The target is a Rieske 2Fe-2S domain-containing protein from a Hydrogenedentes bacterium: MRIVPSAEITRNAGPPVCYDPRMEERYVKIAKVSDFEGLRFRKYKLLARNVAIFRDPDGSMFATEISCKHQNWDLTTGRFEGDVVTCPRHGWIYNVRTGDCLTHESTRLRRYGLKVEGDDVFITLLPIEEN

The starting antibody Fv, with its heavy (HC) and light (LC) chains each numbered sequentially: VH: QVQLVQSGAEVAKPGTSVKLSCKASGYTSTYDNEQWVKQRPGQGLEWIGTIITYPGIPGYAQKFQGKATLTADKSSKTVYMHLSSLASEDSAVYYCARLFYEKRKYKHYWGQGTSVTVSS VL: DIVMTQSHLSMSTSLGDPVSITCKASQDVDKHVAWYQQKPGQSPRRLIYSASKRSIGVPDRFTGSGAGTDFTFTISSVQAEDLAVYYCQQSDDRPYTFGGGTKLEIK

The predicted pose of the binder on its target:
Amino acid sequence: MRIVPSAEITRNAGPPVCYDPRMEERYVKIAKVSDFEGLRFRKYKLLARNVAIFRDPDGSMFATEISCKHQNWDLTTGRFEGDVVTCPRHGWIYNVRTGDCLTHESTRLRRYGLKVEGDDVFITLLPIEEN
Amino acid sequence: QVQLVQSGAEVAKPGTSVKLSCKASGYTSTYDNEQWVKQRPGQGLEWIGTIITYPGIPGYAQKFQGKATLTADKSSKTVYMHLSSLASEDSAVYYCARLFYEKRKYKHYWGQGTSVTVSS
Amino acid sequence: DIVMTQSHLSMSTSLGDPVSITCKASQDVDKHVAWYQQKPGQSPRRLIYSASKRSIGVPDRFTGSGAGTDFTFTISSVQAEDLAVYYCQQSDDRPYTFGGGTKLEIK
Repeated sequence: MRIVPSAEITRNAGPPVCYDPRMEERYVKIAKVSDFEGLRFRKYKLLARNVAIFRDPDGSMFATEISCKHQNWDLTTGRFEGDVVTCPRHGWIYNVRTGDCLTHESTRLRRYGLKVEGDDVFITLLPIEEN
Repeated sequence: QVQLVQSGAEVAKPGTSVKLSCKASGYTSTYDNEQWVKQRPGQGLEWIGTIITYPGIPGYAQKFQGKATLTADKSSKTVYMHLSSLASEDSAVYYCARLFYEKRKYKHYWGQGTSVTVSS
Repeated sequence: DIVMTQSHLSMSTSLGDPVSITCKASQDVDKHVAWYQQKPGQSPRRLIYSASKRSIGVPDRFTGSGAGTDFTFTISSVQAEDLAVYYCQQSDDRPYTFGGGTKLEIK
């Protein structure tokens, strides 16, 4: 598994040309699809959160928090089996695609909205799955 | 109804092994978290280990490393626990308990237990 | 390994009275504690998880509280069917250890 350094928000949170800044869902351009050639995921930092963007072999993509909800350990240092990752510190286990914590009921990884326009990858500035 | 049904009682000689099972029915969840617990006669509960039923990721208490092996068969929703090199201290009731996440709700069930008796 | 200590091996109470059972962890386990009921001859049943949340179908006379190292399980009005051994379990770090159990007896 290739570990990619975390990326800060590389785009201004202000109004990009293709982005509507007004509403409940604010997208920022964070990556290019071509950045994922030969890689399953890349890690980014967004508003003090670690976020990973995953790319499946069929080209579909999703974004999720990637720090363990226990003590914020980087889940990308853990063991992956498909969509399931085990945190190496205390053995908390997550499904990174759904965000579910498989070992602990009171917490989950929060998911981000993601869209692709051409080679540009956008994610929401805030997580979308807390309601 | 969700049920966890464990395999029947086992009587075994010291130094042999047994394979216990815990089969789930009444649900369709894939990524279940199953724990295994030992209870010797008149004693409390002791955690053995856990397994995520798919893709079959086990984890064990250090005391049970090499003693217990957990595997999962996704298609039958069955988890197996293999106990090796049986000794008298392995005589106990063994329980499975499974955590299901389904439609934004967690559900937690125990099997009925399997008695293992190691007799010389 | 994290040690979970239930200082009372048994407790006696009268029907309708409240009872509280305590559990102490050897290190900070945050809120990651569950409480189980095991009636004579039966499998355990989880009543409380995350220190204070009731599992589905658990009557509201059963409550839990605490965080860090000190945890309390309370039955607000003891019923005859509450005769059981009660165990705490931490799930902060593996192995997910249980307390030694507290047997509730009805006078």

All structures and binding effects here are computed, so read them as predictions rather than measurements.

Does combining HC p.Ile52Tyr with LC p.Lys31Asp, p.Asp93Gly and p.Tyr96Phe make this antibody a weaker binder? Yes, far weaker, by prediction. In the parent (the best design so far), HC Ile52 in CDR-H2 rests against target Ile93 and Leu102, and LC Asp93 against target His90. The other two positions only graze the target. The new design cannot be placed reliably, so its contacts offer no explanation, and the starting sequence remains the parent.

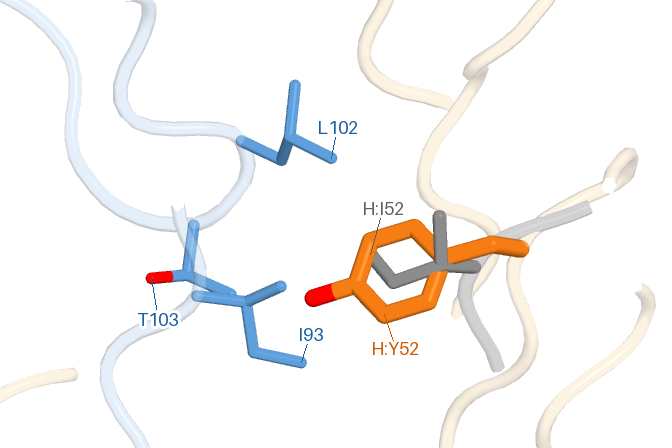
HC p.Ile52Tyr beside target Ile93, Leu102 and Thr103, with the old side chain gray, the new one orange and target residues blue. Here and below, any dashes link polar atoms that lie close in one sampled model; the text goes by what most predictions agree on, which may be fewer bonds.

If the parent acquires LC p.Lys53Asp, which direction would binding move? Probably nowhere; the prediction stays about flat. This CDR-L2 lysine hydrogen-bonds to target Ser106, which aspartate only brushes. Neither that bond nor the positive charge seems to matter much. The mutation is not kept.

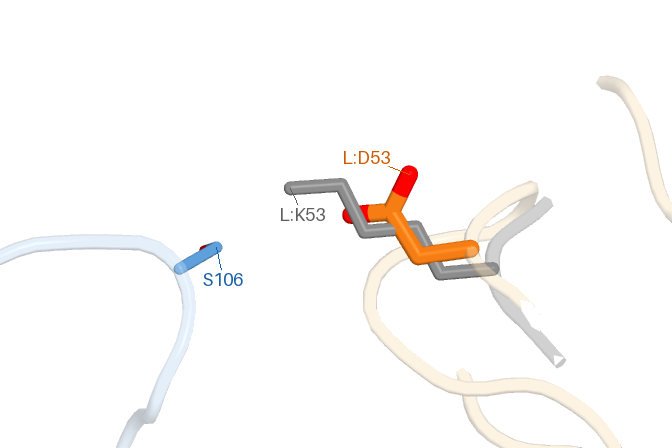
LC p.Lys53Asp beside target Ser106.

What is your best estimate: does LC p.Arg94Tyr strengthen, weaken or preserve binding? It strengthens it, by the computed estimate. In CDR-L3, arginine lies against target Gly91 and hydrogen-bonds to its backbone, whereas tyrosine does both with target His90. The antibody shifts, and HC Asn33 gains hydrogen bonds to target His104 and the Thr103 backbone, while HC Pro55 leaves target Glu81 and Val84. The benefit may therefore come partly from repositioning. This design becomes the parent.

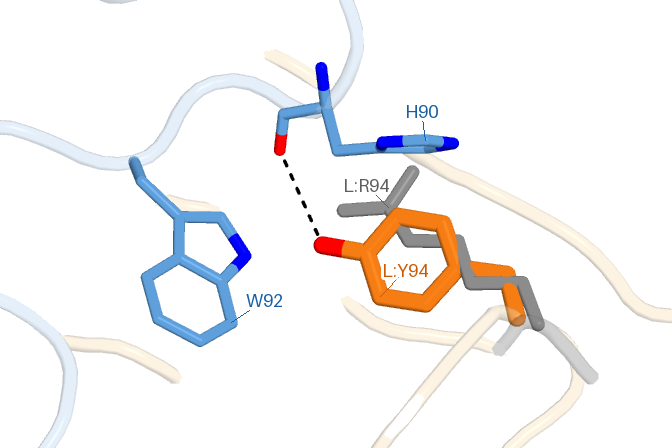
LC p.Arg94Tyr near target His90 and Trp92, with the old binder laid onto the new pose.

If the binder carried HC p.Tyr31Trp and p.Tyr106Arg plus LC p.Ser91Lys and p.Tyr94Phe, would binding get stronger? No, it is predicted to weaken greatly. HC Tyr31 covers target Val84, Ile93 and Leu102, but in the shifted pose tryptophan reaches only Leu102. HC Arg106 loses the tyrosine's bonds to the target backbone at Cys101 and His104, and LC Phe94, lacking a hydroxyl, loses the one at His90. New hydrogen bonds from LC Lys91 apparently cannot compensate. The parent stays.

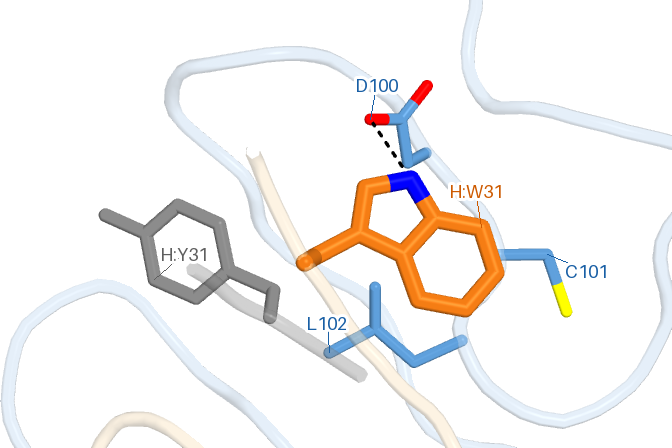
HC p.Tyr31Trp near target Asp100, Cys101 and Leu102, with the old binder laid onto the new pose.

Are LC p.Tyr49Phe, p.Lys53Tyr, p.Ser91Asp and p.Tyr96Trp together expected to increase affinity? No; little change is expected. LC Phe49 still meets target Glu105, and LC Tyr53 finds no lasting partner. The LC Asp91 backbone bonds to target His104, while LC Trp96 settles against target Thr103 and His104. As the pose moves, however, HC Asn33 loses its bonds to those same residues, so gains and losses may cancel. None of these mutations is retained.

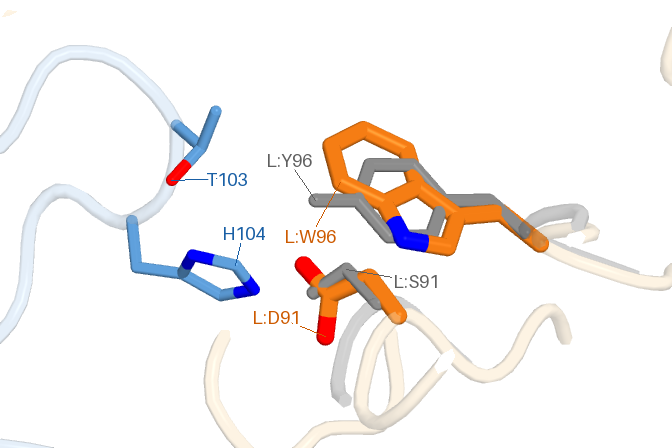
LC p.Tyr96Trp and p.Ser91Asp near target Thr103 and His104, with the old binder laid onto the new pose.

Would HC p.Tyr31Phe, p.Ile52Trp, p.Ile57Tyr and p.Tyr101Glu hurt how this binder sticks? Yes, they are predicted to hurt badly. In the parent, HC Tyr31 and Ile52 both touch target Ile93, HC Ile57 meets target Gly91, and HC Tyr101 hydrogen-bonds to target Asp100. Glutamate could repel that aspartate, and the larger rings could crowd CDR-H2, but without a dependable pose these remain guesses. The design is dropped.

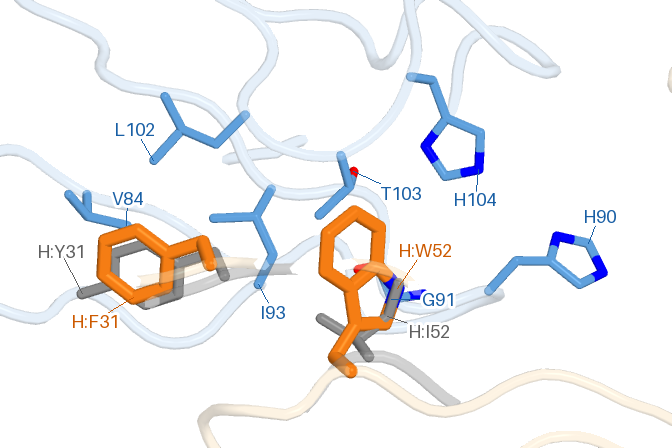
HC p.Ile52Trp and p.Tyr31Phe laid onto the parent's pose, near target Val84, Ile93, Leu102 and Thr103.

Does HC p.Asn33Thr with LC p.His32Tyr, p.Asp92Tyr and p.Tyr94Lys make a weaker binder? No, a far stronger one in the model. LC His32 in CDR-L1 has no stable contact, whereas tyrosine lies against target Trp92 and His104 and hydrogen-bonds to Thr107. LC Tyr92 keeps its backbone bond to target His70, adds a bond to that residue's backbone, and presses against target His70 and Trp92. Elsewhere, HC Arg104 gains a salt bridge to target Asp100.

HC Thr33 and LC Lys94 lose their predecessors' hydrogen bonds, so the two tyrosines, well suited to an aromatic and partly polar patch, are plausible contributors, though neither is tested alone. All four mutations pass into the new parent.

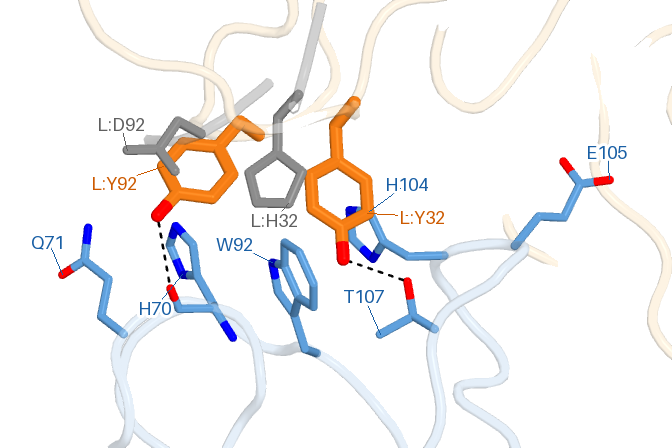
LC p.Asp92Tyr and p.His32Tyr among target His70, Trp92, His104 and Thr107.

Suppose the parent acquires HC p.Tyr106Met and LC p.Tyr49Phe, p.Ser50Glu and p.Tyr92Phe: which way would binding move? Sharply downward, the prediction says. HC Met106 still touches target Glu105 but loses the bond to the Cys101 backbone. LC Phe92 gives up its hydrogen bonds to target His70 and its contact with Trp92. LC Glu50 loses serine's bond to the target Glu105 backbone and may repel that acidic residue. The pose also shifts, making blame hard to assign. The parent is unchanged.

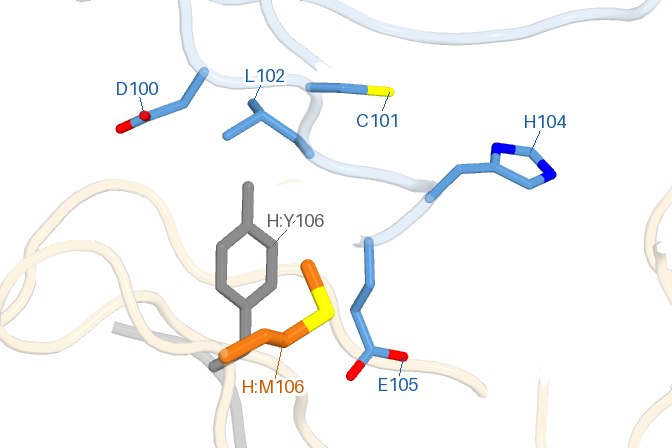
HC p.Tyr106Met beside target Cys101, Leu102 and Glu105.

Would you estimate that HC p.Arg104Phe and p.Tyr106Trp with LC p.Tyr49Gln and p.Ser50Tyr strengthen, weaken or preserve binding? They weaken it greatly, by the modeled estimate. In CDR-H3, HC Phe104 forfeits the salt bridge to target Asp100 and a bond to the Thr98 backbone, while HC Trp106 touches target Cys101 without bonding to it. HC Tyr101 also loses its bond to target Asp100. LC Gln49 and Tyr50 both reach target Ser106, seemingly a poor trade for that polar network. These mutations are discarded.

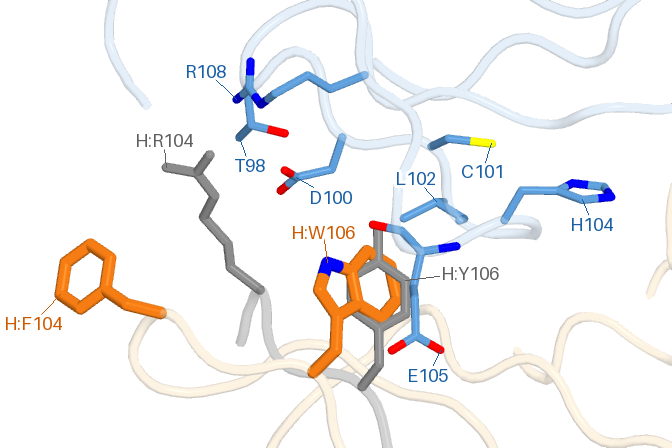
HC p.Tyr106Trp and p.Arg104Phe near target Thr98, Asp100, Cys101 and Glu105.

If the binder carried HC p.Ser29Ala, p.Thr30Glu, p.Tyr31Phe and p.Pro55Leu, would binding get stronger? Yes, it is predicted to. In CDR-H1, Tyr31 contacts target Val84 and Leu102, whereas phenylalanine sits against Ile93, Leu102 and Thr103, a largely nonpolar patch that may suit a ring without a hydroxyl. HC Leu55 only skims the target, and HC positions 29 and 30 make no persistent contact before or after. Phenylalanine is a likely contributor, but its effect is not isolated. All four mutations are carried forward.

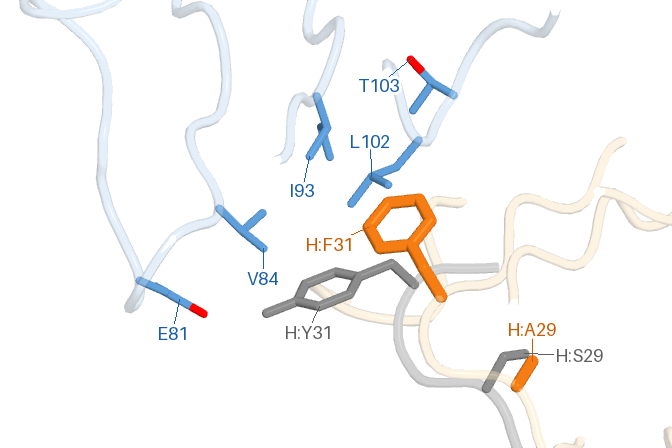
HC p.Tyr31Phe and p.Ser29Ala with target Val84, Ile93, Leu102 and Thr103.

Are HC p.Tyr101Arg and p.Arg104Lys with LC p.Tyr32Gln and p.Tyr49Trp expected to increase affinity? No; a large decrease is expected. HC Arg101 forms a salt bridge with target Asp100 but sits near the like-charged target Arg108, and HC Lys104 loses arginine's hold on target Thr98 and Asp100. Positive charge alone thus seems insufficient. LC Gln32 lets go of target His104 and Thr107, although it and LC Trp49 pick up target Ser106. The parent stands.

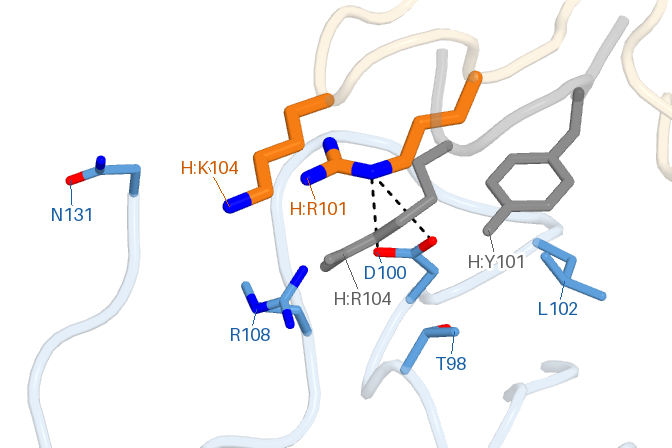
HC p.Tyr101Arg and p.Arg104Lys near target Thr98, Asp100, Arg108 and Asn131.

Would HC p.Tyr106Leu hurt how the binder sticks? Yes, it is predicted to hurt severely. Leucine touches the whole target stretch from Leu102 to Glu105, but its side chain cannot make tyrosine's hydrogen bond to the target Cys101 backbone. Arginine, methionine and tryptophan also lose that bond, and this lone mutation suggests that broader packing cannot replace a well-placed ring and hydroxyl. Tyrosine stays.

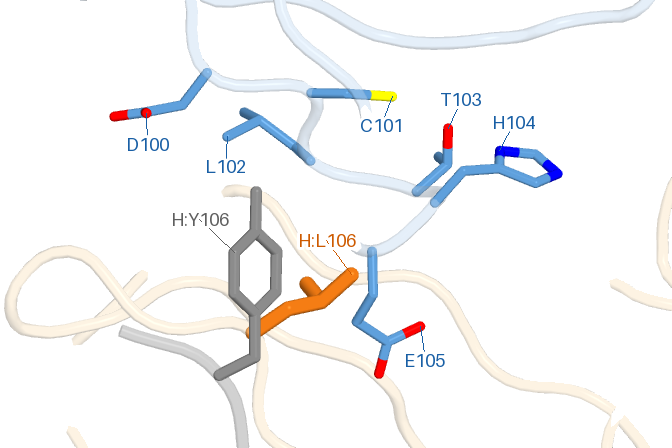
HC p.Tyr106Leu along target residues Asp100 to Glu105.

Do LC p.Tyr32Phe, p.Tyr49Arg, p.Lys53Arg and p.Tyr92Arg make this a weaker binder? Yes, much weaker, as modeled. LC Phe32 stays on target Trp92 but loses the His104 contact and the hydrogen bond to Thr107. LC Arg92 keeps a bond to the target His70 backbone but no longer lies against His70 or Trp92. LC Arg53 holds nothing steadily, and a new salt bridge from LC Arg49 to target Glu105 apparently fails to offset the losses. The design is set aside.

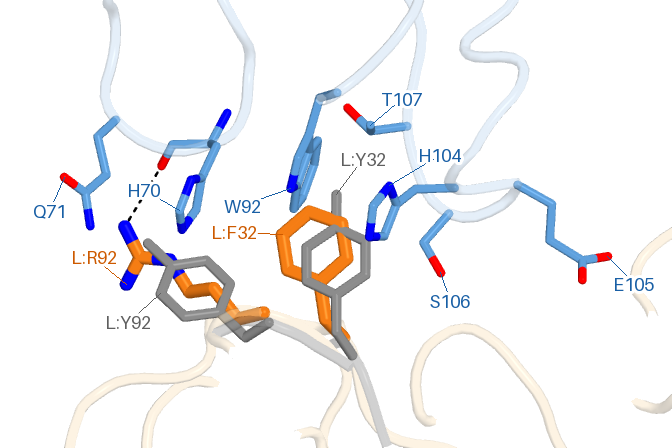
LC p.Tyr32Phe and p.Tyr92Arg among target His70, Trp92, His104 and Thr107.

Were the parent to acquire LC p.Asp93Lys, where would binding move? Downward, according to the prediction. Aspartate hydrogen-bonds to target His70, while lysine finds no regular partner. Neighboring LC Tyr92 gains a bond to target Gln71 but loses its contact with target Trp92 and its bond to the His70 backbone. The short acidic side chain may both engage the histidine and help position the tyrosine. Aspartate is retained.

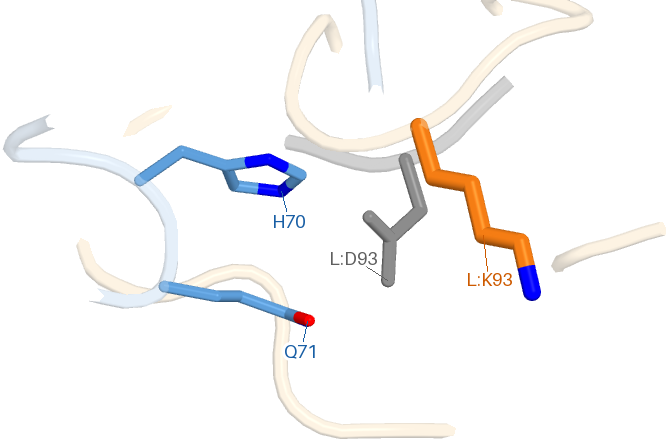
LC p.Asp93Lys beside target His70 and Gln71.

By your best estimate, does LC p.Ser91His strengthen, weaken or preserve binding? It roughly preserves it, by this computation. Both residues bond to target His104 through their own backbone, which may explain the tolerance. Histidine also leans against that residue, with no evident benefit. The parent keeps serine.

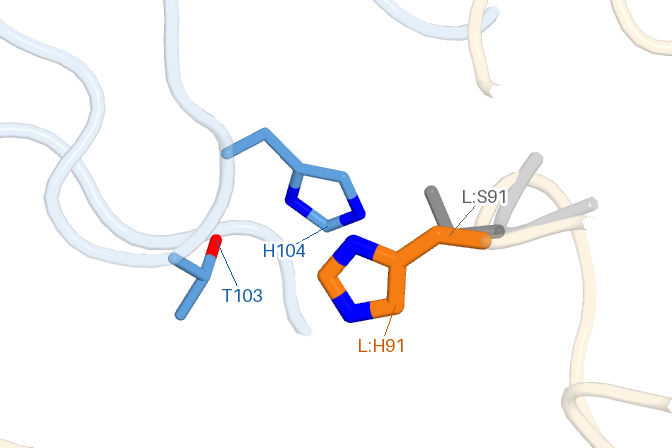
LC p.Ser91His beside target Thr103 and His104.

If the binder carried HC p.Phe31Leu with LC p.Ser50Glu, p.Ser91Tyr and p.Tyr92Val, would binding get stronger? No, it is expected to weaken drastically. The mutations remove the HC Phe31 ring from target Ile93, Leu102 and Thr103, and the LC Tyr92 ring from target His70 and Trp92. They also introduce an acid near target Glu105 and bulk near His104. Any of these could matter, but no trustworthy pose emerges to distinguish them. None is adopted.

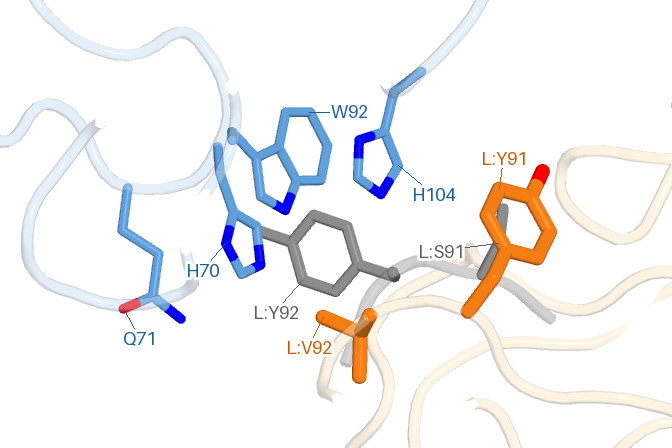
LC p.Tyr92Val and p.Ser91Tyr with target His70, Gln71, Trp92 and His104.

The best design overall carries HC p.Ser29Ala, p.Thr30Glu, p.Tyr31Phe, p.Asn33Thr and p.Pro55Leu, with LC p.His32Tyr, p.Asp92Tyr and p.Arg94Lys. Its interface is modeled with confidence, and it is predicted to bind far better than the start.

Its sequence: VH: QVQLVQSGAEVAKPGTSVKLSCKASGYTAEFDTEQWVKQRPGQGLEWIGTIITYLGIPGYAQKFQGKATLTADKSSKTVYMHLSSLASEDSAVYYCARLFYEKRKYKHYWGQGTSVTVSS VL: DIVMTQSHLSMSTSLGDPVSITCKASQDVDKYVAWYQQKPGQSPRRLIYSASKRSIGVPDRFTGSGAGTDFTFTISSVQAEDLAVYYCQQSYDKPYTFGGGTKLEIK

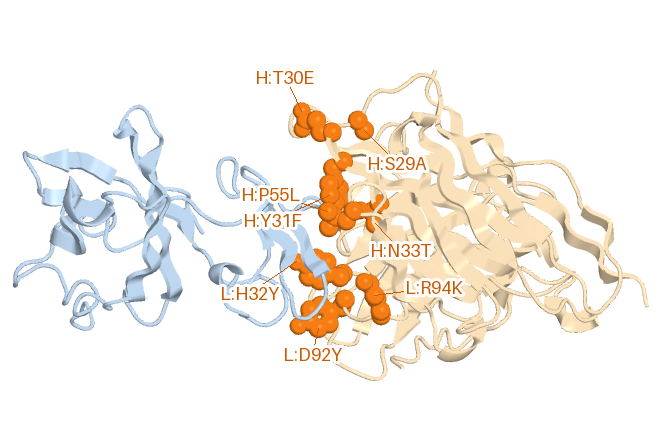
The final complex, with the target pale blue, the binder pale orange and side chains that differ from the start as orange spheres.

Against this target, the predictions favor aromatic side chains that also hydrogen-bond: LC Tyr32 and Tyr92 around target His70, Trp92, His104 and Thr107, HC Tyr101 at target Asp100, and HC Tyr106 at the target Cys101 backbone. They favor nonpolar HC Phe31 and Ile52 over target Ile93, LC Asp93 beside target His70, and salt bridges from HC Arg104 and LC Arg46 to target Asp100 and Glu105, respectively. Single mutations support HC Tyr106 and LC Asp93 directly; the rest is inferred from contacts and grouped mutations.

LC positions 53 and 91 appear more tolerant. The predictions argue against replacing the hydrogen-bonding tyrosines at LC 32 and 92 or HC 101 and 106, putting lysine at LC 93, or adding acids beside target Asp100 or Glu105. Extra contacts elsewhere are not expected to make up for losing these anchors.